# Nanobody mutations against holo-[acyl-carrier-protein] synthase

The target is holo-[acyl-carrier-protein] synthase: MKLVHGIDLVEIASTERLLNEPKDHHLKRCFTPAEQLSAGTGFERAAKLSGRFAAKEAVMKALGTGFGNGIGFLDIEVTTLQSGQPQITLFREAEKLANSYGISSWIVSTSHEAGFAVASVIGLGHDHRDDV

The starting nanobody, numbered sequentially along its chain, is: DVQLVESGGGLVQAGGSLRLSCAASGFEVIFYHMFWGRQAPGKGREWVSGISLLTGSTAYASSVKGRFTISRDNAKNTLYLQMNNLKPEDTALYYCARGWRGPGSTFYWGQGTQVTVSS

Here is the predicted structure of the unmutated complex.
Amino acid sequence: MKLVHGIDLVEIASTERLLNEPKDHHLKRCFTPAEQLSAGTGFERAAKLSGRFAAKEAVMKALGTGFGNGIGFLDIEVTTLQSGQPQITLFREAEKLANSYGISSWIVSTSHEAGFAVASVIGLGHDHRDDV
Amino acid sequence: DVQLVESGGGLVQAGGSLRLSCAASGFEVIFYHMFWGRQAPGKGREWVSGISLLTGSTAYASSVKGRFTISRDNAKNTLYLQMNNLKPEDTALYYCARGWRGPGSTFYWGQGTQVTVSS
């Protein structure tokens, strides 16, 4: 069994500044439509999006790499189950990288307090030789 | 009006240090993934180090990890690369880039600054 871990912290005010920057439409450049929709439109929107931002960063830390080496924010999606529990889905180059390390599933937890959002992620893999 | 201007390159002996700077204008560096890349003569481009938007999380190519440090000064809108314990194989044109999510890694690049490490 393979296990990887990442954690990251995001200042919510910084996310607010990003979202209010008129020049580059950062909302749609950093978050999928599903992430935007599930964050809602209320006063907690920035906190929820900060948690997703932190989760994406935590995934990259867990994989030992950074954004820009062929992987962008839209290649990692953080959605919310009906229970309220967050869920991670990887696409494109992020999915390929995780697969190359044998990581097939993710556990994520997010929280926010005192102007910060935090995310902790665990990537899980099985010693499975399906392609042999 | 996006501009990236690298500086700080030069000739240095192996084991030496250099600090590269990338002055950005037309955008705020905190809102973008920023990167250093390099290209040695006769070789393809190599991603060296990146710093993530907002959080400032850093990542490094294995060939430079432990020797190079990326940082940014948001007030000066400037990206830095501190290069220690330089080796001849670090000789390259170093450029900074503003990354963007999308096919082909939509970069805005500077002209680069030459780093030459002698034996």
């Amino acid at each position: 069994m393979k296990l990887v871990h990442g954690i990251d912290l995001v200042e919510i005010a910084s996310t607010e500044r990003l979202l209010n920057e008129p020049k580059d439409h950062h909302l749609k450049r950093c978050f999928t439509p599903a992430e935007q929709l599930s964050a809602g439109t209320g006063f907690e929107r920035a906190a929820k999006l900060s948690g997703r931002f932190a989760a994406k960063e935590a995934v990259m830390k867990a994989l030992g790499t950074g954004f820009g080496n062929g992987i962008g924010f839209l290649d990692i999606e953080v959605t919310t189950l009906q229970s309220g529990q967050p869920q991670i889905t990887l696409f494109r180059e992020a999915e390929k990288l995780a697969n190359s390390y044998g990581i097939s599933s993710w556990i994520v937890s997010t929280s926010h307090e005192a102007g910060f959002a935090v995310a902790s992620v665990i990537g899980l893999g099985h010693d499975h030789r399906d392609d042999v | 009006d996006v501009q990236l201007v690298e500086s700080g390159g030069g000739l240095v002996q192996a084991g030496g240090s250099l600090r590269l700077s990338c002055a950005a204008s037309g955008f705020e560096v905190i809102f973008y993934h920023m990167f250093w890349g390099r290209q040695a003569p006769g070789k393809g481009r190599e991603w060296v180090s990146g710093i993530s938007l907002l959080t400032g999380s850093t990542a490094y190519a294995s060939s430079v990890k432990g020797r190079f440090t990326i940082s940014r000064d948001n007030a000066k809108n400037t990206l830095y690369l501190q290069m220690n314990n330089l080796k001849p194989e670090d000789t390259a044109l170093y450029y900074c880039a503003r990354g963007w999510r999308g096919p082909g890694s939509t970069f805005y690049w500077g002209q680069g600054t030459q780093v030459t490490v002698s034996s």

All structures and binding effects here come from computation, not measurement.

## Round 1: Phe31→Leu

If the binder carries Phe31→Leu, does binding get stronger? No, it is predicted to weaken. In CDR1, Phe31 rests against the target's helical Arg17 and Leu18. The leucine variant has no reliably modelled pose, so the value of the broad aromatic ring is an inference. Phe31 stays.

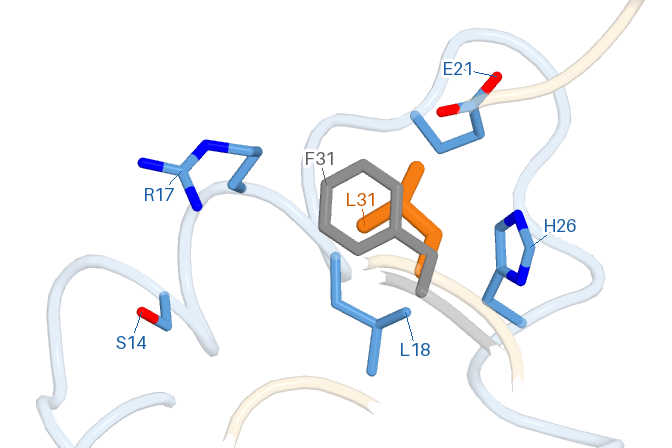
Phe31→Leu beside target Arg17, Leu18 and His26, with the old side chain gray, the new one orange and target residues blue. The close-ups each come from a single predicted structure, whose polar contacts are dashed; the text follows the consensus of the predictions, so the two can differ.

## Round 2: Tyr32→Phe

What happens to binding with Tyr32→Phe? Predicted binding gets weaker. Binder Tyr32 lies against target His26 and hydrogen-bonds to target Asp24. Phenylalanine lacks the hydroxyl, which may matter in this starting pose, although the variant's placement is too uncertain to tell. The mutation is dropped.

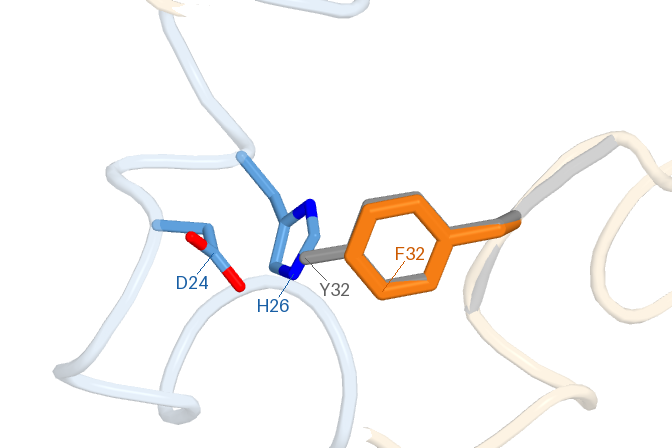
Tyr32→Phe, laid onto the earlier pose, with target Asp24 and His26.

## Round 3: Leu54→Thr

Does Leu54→Thr reduce the binder's hold? Yes, the modelled hold is reduced. In CDR2, Leu54 nestles among target Ser14, Leu18 and Phe53. The variant cannot be placed confidently, but shorter, more polar threonine probably fills this largely hydrophobic patch less well. Leu54 is kept.

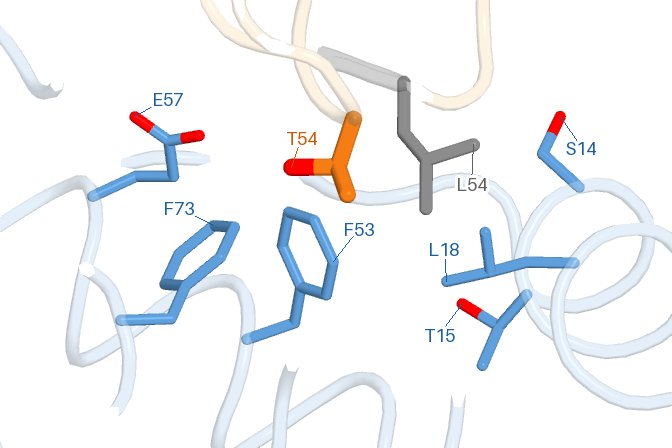
Leu54→Thr, overlaid on the earlier pose, near target Ser14, Leu18 and Phe53.

## Round 4: Thr55→Ser

Is Thr55→Ser a good or bad idea for binding? A good one: predicted affinity rises. Binder Thr55 touches target Phe53 and hydrogen-bonds to target Glu57, whereas serine only grazes these and the target strand from Asp8 to Val10.

Losing a methyl group may let the binder settle differently, since the pose shifts. Binder Phe31 gains target His26, binder Trp47 and Ala59 meet target Phe67, and binder Glu28 escapes the like charge of target Glu21. Binder Tyr32 loses its bond to target Asp24, and Trp47 leaves target Asn69. Ser55 enters the working design.

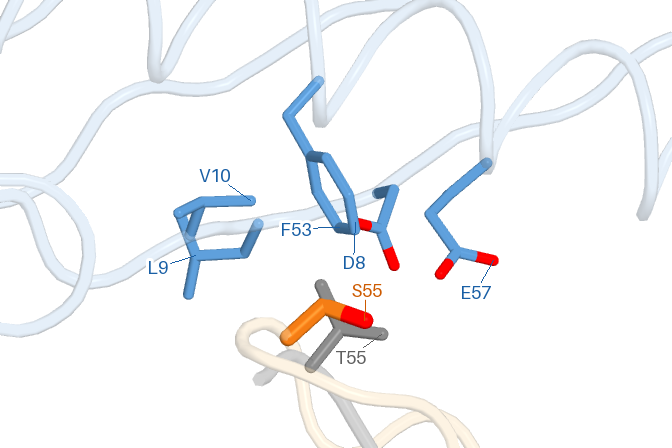
Thr55→Ser with target Asp8, Leu9, Val10, Phe53 and Glu57.

## Round 5: Leu54→Gln

What is the net effect of Leu54→Gln? A large loss in predicted binding. Leucine still sits against target Ser14, Leu18 and Phe53, while the glutamine variant yields no dependable pose. Together with threonine, this suggests that the patch prefers a nonpolar side chain. Leu54 remains.

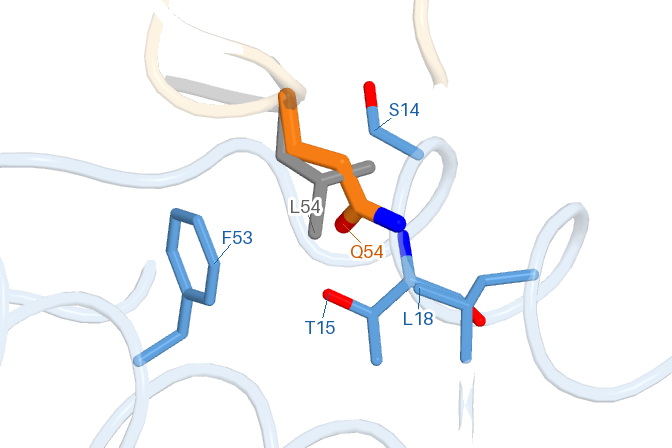
Leu54→Gln, laid onto the earlier pose, with target Ser14, Thr15, Leu18 and Phe53.

## Round 6: Ala59→Phe

If the binder carries Ala59→Phe, does binding get stronger? Yes, it is predicted to get much stronger. In CDR2, alanine contacts only target Phe67, while phenylalanine covers both Gly66 and Phe67 of that loop. The ring plausibly buries more surface, outweighing the contacts that binder His33 and Arg101 lose with Phe67. Phe59 is carried forward.

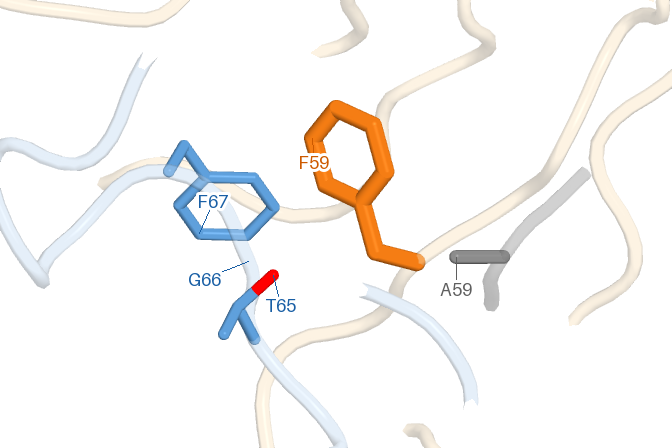
Ala59→Phe beside target Thr65, Gly66 and Phe67.

## Round 7: Tyr32→Ser + His33→Glu

What happens with Tyr32→Ser + His33→Glu? Computed binding improves. By now binder Tyr32 only brushes target His26, and serine makes no lasting contact. Binder Glu33 lies against target Phe73, as histidine did, but brings a negative charge near target Glu57.

Meanwhile, binder Arg101 leaves target Ile71 and forms a salt bridge with Glu57, which may offset that repulsion. Neither mutation can be credited alone, and both join the working design.

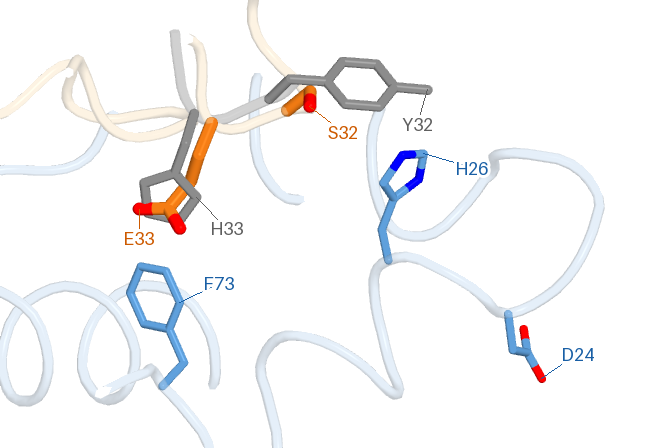
Tyr32→Ser + His33→Glu with target Asp24, His26 and Phe73.

## Round 8: Pro103→Tyr

Does Pro103→Tyr loosen the binder's hold? Yes, the predicted hold is greatly reduced. In CDR3, Pro103 only skims target Gly70 and Asp75, and the tyrosine variant has no trustworthy pose. Such light contacts do not explain the loss, though proline may help shape the loop. Pro103 stays.

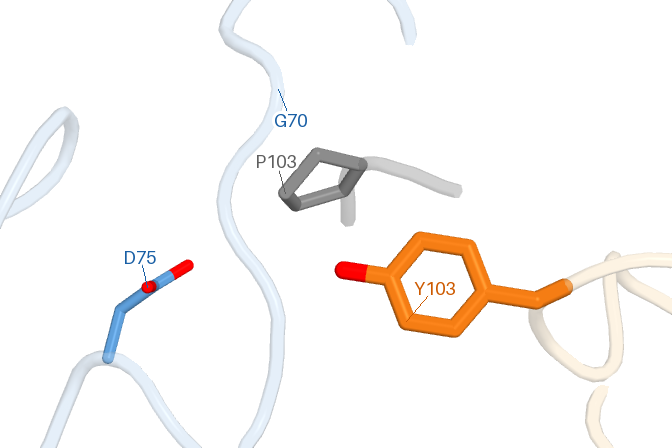
Pro103→Tyr, overlaid on the earlier pose, with target Gly70 and Asp75.

## Round 9: Arg101→Phe

Is Arg101→Phe a good or bad idea? A bad one: modelled binding drops sharply. Binder Arg101 pairs with target Glu57 and leans on target Met60, whereas phenylalanine merely grazes target Gly72. Binder Ser55 and Ser57 also lose hydrogen bonds to target Asp8 and Glu57, respectively, and binder Phe35 leaves target Phe67.

New contacts, including binder Phe59 with Met60, do not compensate. A positive charge seems valuable at this acidic spot, and Arg101 is retained.

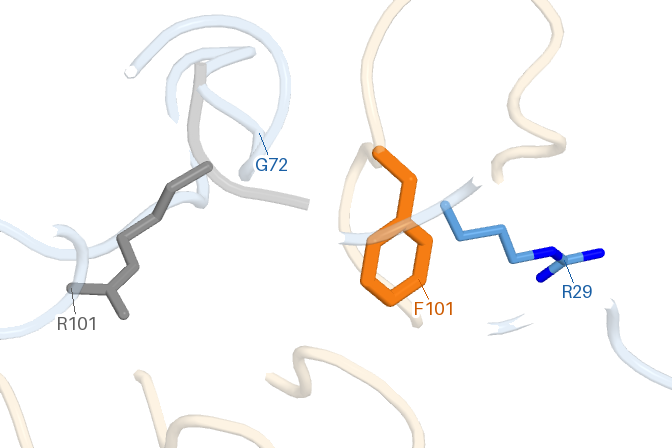
Arg101→Phe, with the old binder laid onto the new pose, near target Arg29 and Gly72.

## Round 10: Phe31→Gly + Ser57→Tyr

What is the net effect of Phe31→Gly + Ser57→Tyr? A large loss in computed binding. Glycine keeps the backbone hydrogen bond to target His26 but gives up the ring's packing against target Arg17, Leu18, Glu21 and His26. Tyrosine trades serine's hydrogen bonds to target Asp8, Glu57 and Lys61 for packing against the latter two. Binder Arg101 also loses target Met60. Either mutation or both could be responsible, and neither is kept.

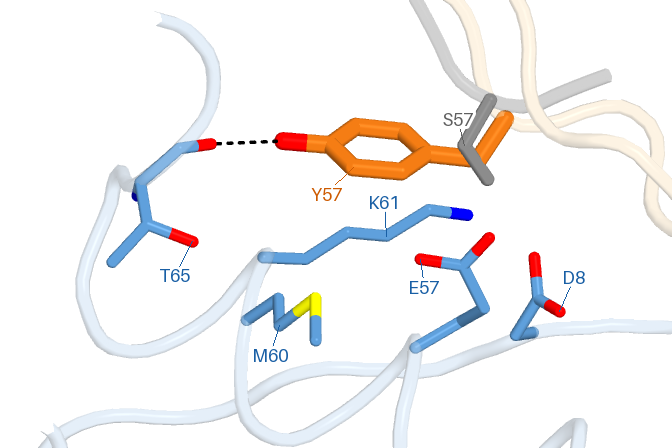
Ser57→Tyr with target Asp8, Glu57, Met60, Lys61 and Thr65.

## Round 11: Ser52→His

If the binder carries Ser52→His, does it bind more strongly? No, it is expected to bind far more weakly. In CDR2, Ser52 hydrogen-bonds to target Glu57. A histidine ring may be too bulky to take the hydroxyl's place, although there is no reliable pose to confirm this. Ser52 stays.

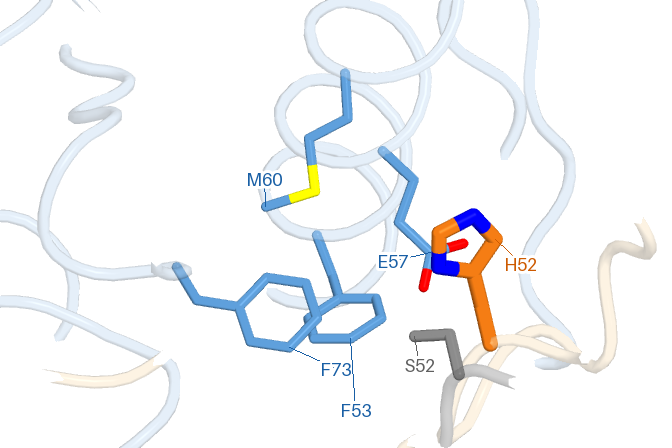
Ser52→His among target Phe53, Glu57, Met60 and Phe73.

## Round 12: Phe35→Asn

What happens to binding with Phe35→Asn? It gets weaker in the prediction. Binder Phe35 presses against target Phe67, which asparagine hardly reaches. Binder Arg101 gains contact with Phe67, but apparently cannot replace the fit between two aromatic rings. The working design keeps Phe35.

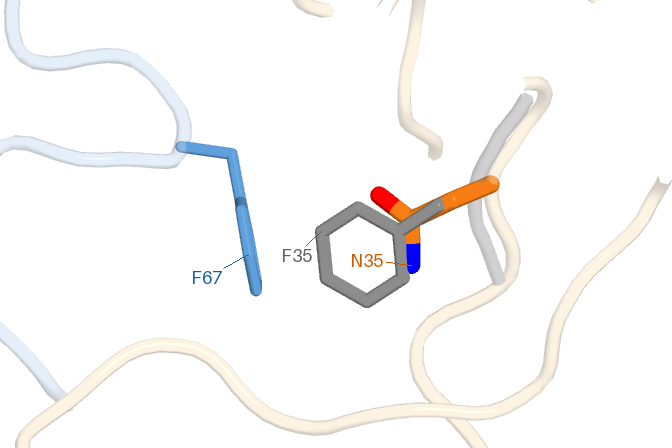
Phe35→Asn beside target Phe67.

## Round 13: Ile30→Gln

Does Ile30→Gln reduce the binder's hold? No, the predicted hold is about the same. Isoleucine lightly touches target Ser14 and Arg17, and glutamine just brushes Arg17, suggesting a peripheral position. Binder Glu28 loses its salt bridge to Arg17 and binder Ser57 its hydrogen bond to target Glu57, without evident cost. With nothing gained, Ile30 remains.

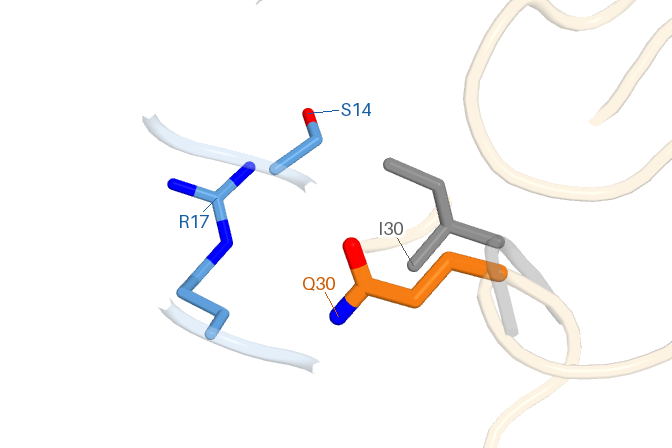
Ile30→Gln near target Ser14 and Arg17.

## Round 14: Pro103→Leu

Is Pro103→Leu a good or bad idea? A bad one: predicted binding falls steeply. Proline's faint contacts with target Gly70 and Asp75 give way to an uncertain pose. Since leucine fares like tyrosine, the trouble seems not to be specific to an aromatic ring. The mutation is set aside.

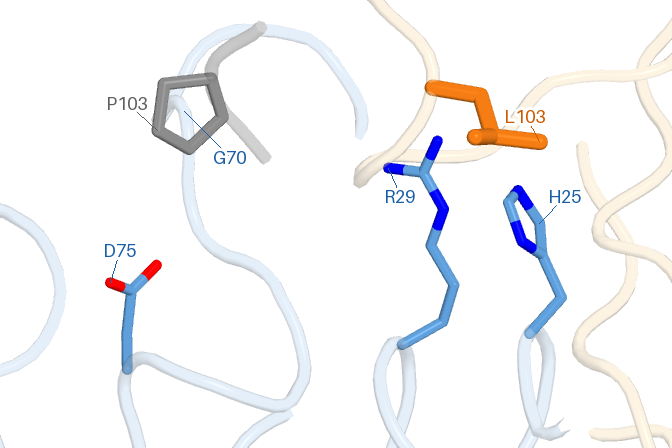
Pro103→Leu, laid onto the earlier pose, with target His25, Arg29, Gly70 and Asp75.

## Round 15: Pro103→Asn

What is the net effect of Pro103→Asn? A large loss in modelled binding, again without a dependable pose. Aromatic, aliphatic and small polar replacements all fare poorly. This points to proline's constraint on the CDR3 backbone more than its slight contact with target Gly70 and Asp75. Pro103 is kept.

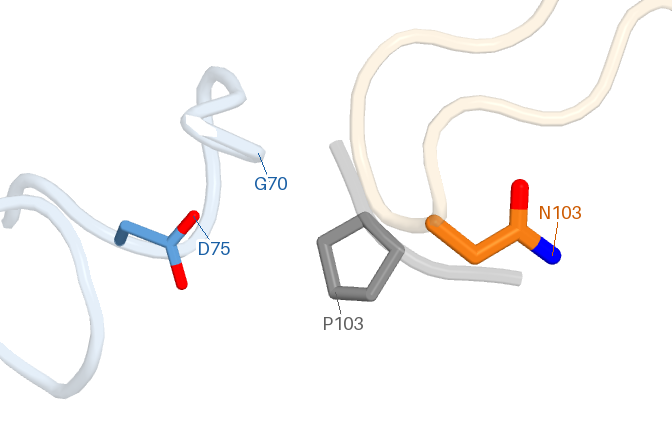
Pro103→Asn, overlaid on the earlier pose, with target Gly70 and Asp75.

## Tyr32→Ser + His33→Glu + Thr55→Ser + Ala59→Phe

The best design overall is the working design from round 7. It has a confidently modelled interface and is predicted to bind far better than the start.

Its sequence is: DVQLVESGGGLVQAGGSLRLSCAASGFEVIFSEMFWGRQAPGKGREWVSGISLLSGSTFYASSVKGRFTISRDNAKNTLYLQMNNLKPEDTALYYCARGWRGPGSTFYWGQGTQVTVSS

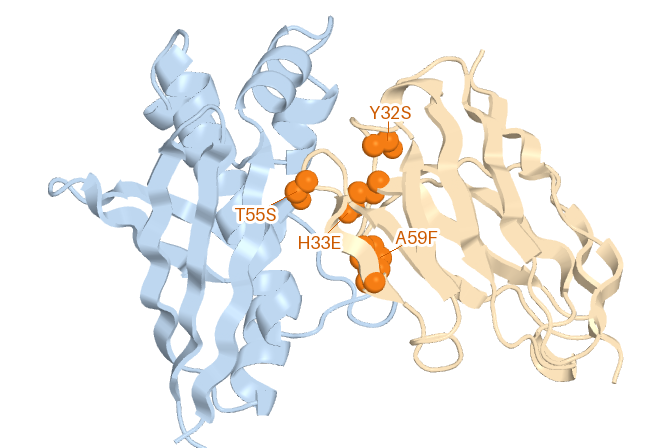
The whole final complex, with the target pale blue, the binder pale orange and side chains that differ from the start as orange spheres.

## What this target wants from a binder

The predictions favor hydrophobic packing around a polar center. Target Phe67 suits aromatic partners, supplied by binder Phe35, Trp47 and Phe59. The target helix bearing Leu18 favors a ring at binder position 31 and a nonpolar leucine at 54. Binder Leu53 and Trp100 both contact target Cys30 and Phe73, though neither is varied here.

Near target Asp8, Glu57 and Lys61, the predictions favor small hydrogen-bonding serines at binder positions 52, 55 and 57, with arginine at 101 to pair with Glu57. The evidence for Ser57 comes from a double mutation, and binder Ser32 and Glu33 are likewise supported only as a pair.

The predictions argue against crowding the CDR2 serines, putting polar residues at binder positions 35 or 54, shrinking Phe31 or removing the charge of Arg101. Light contact alone does not make a position free to change: binder position 30 tolerates glutamine, yet every tested replacement of Pro103 carries a large predicted cost.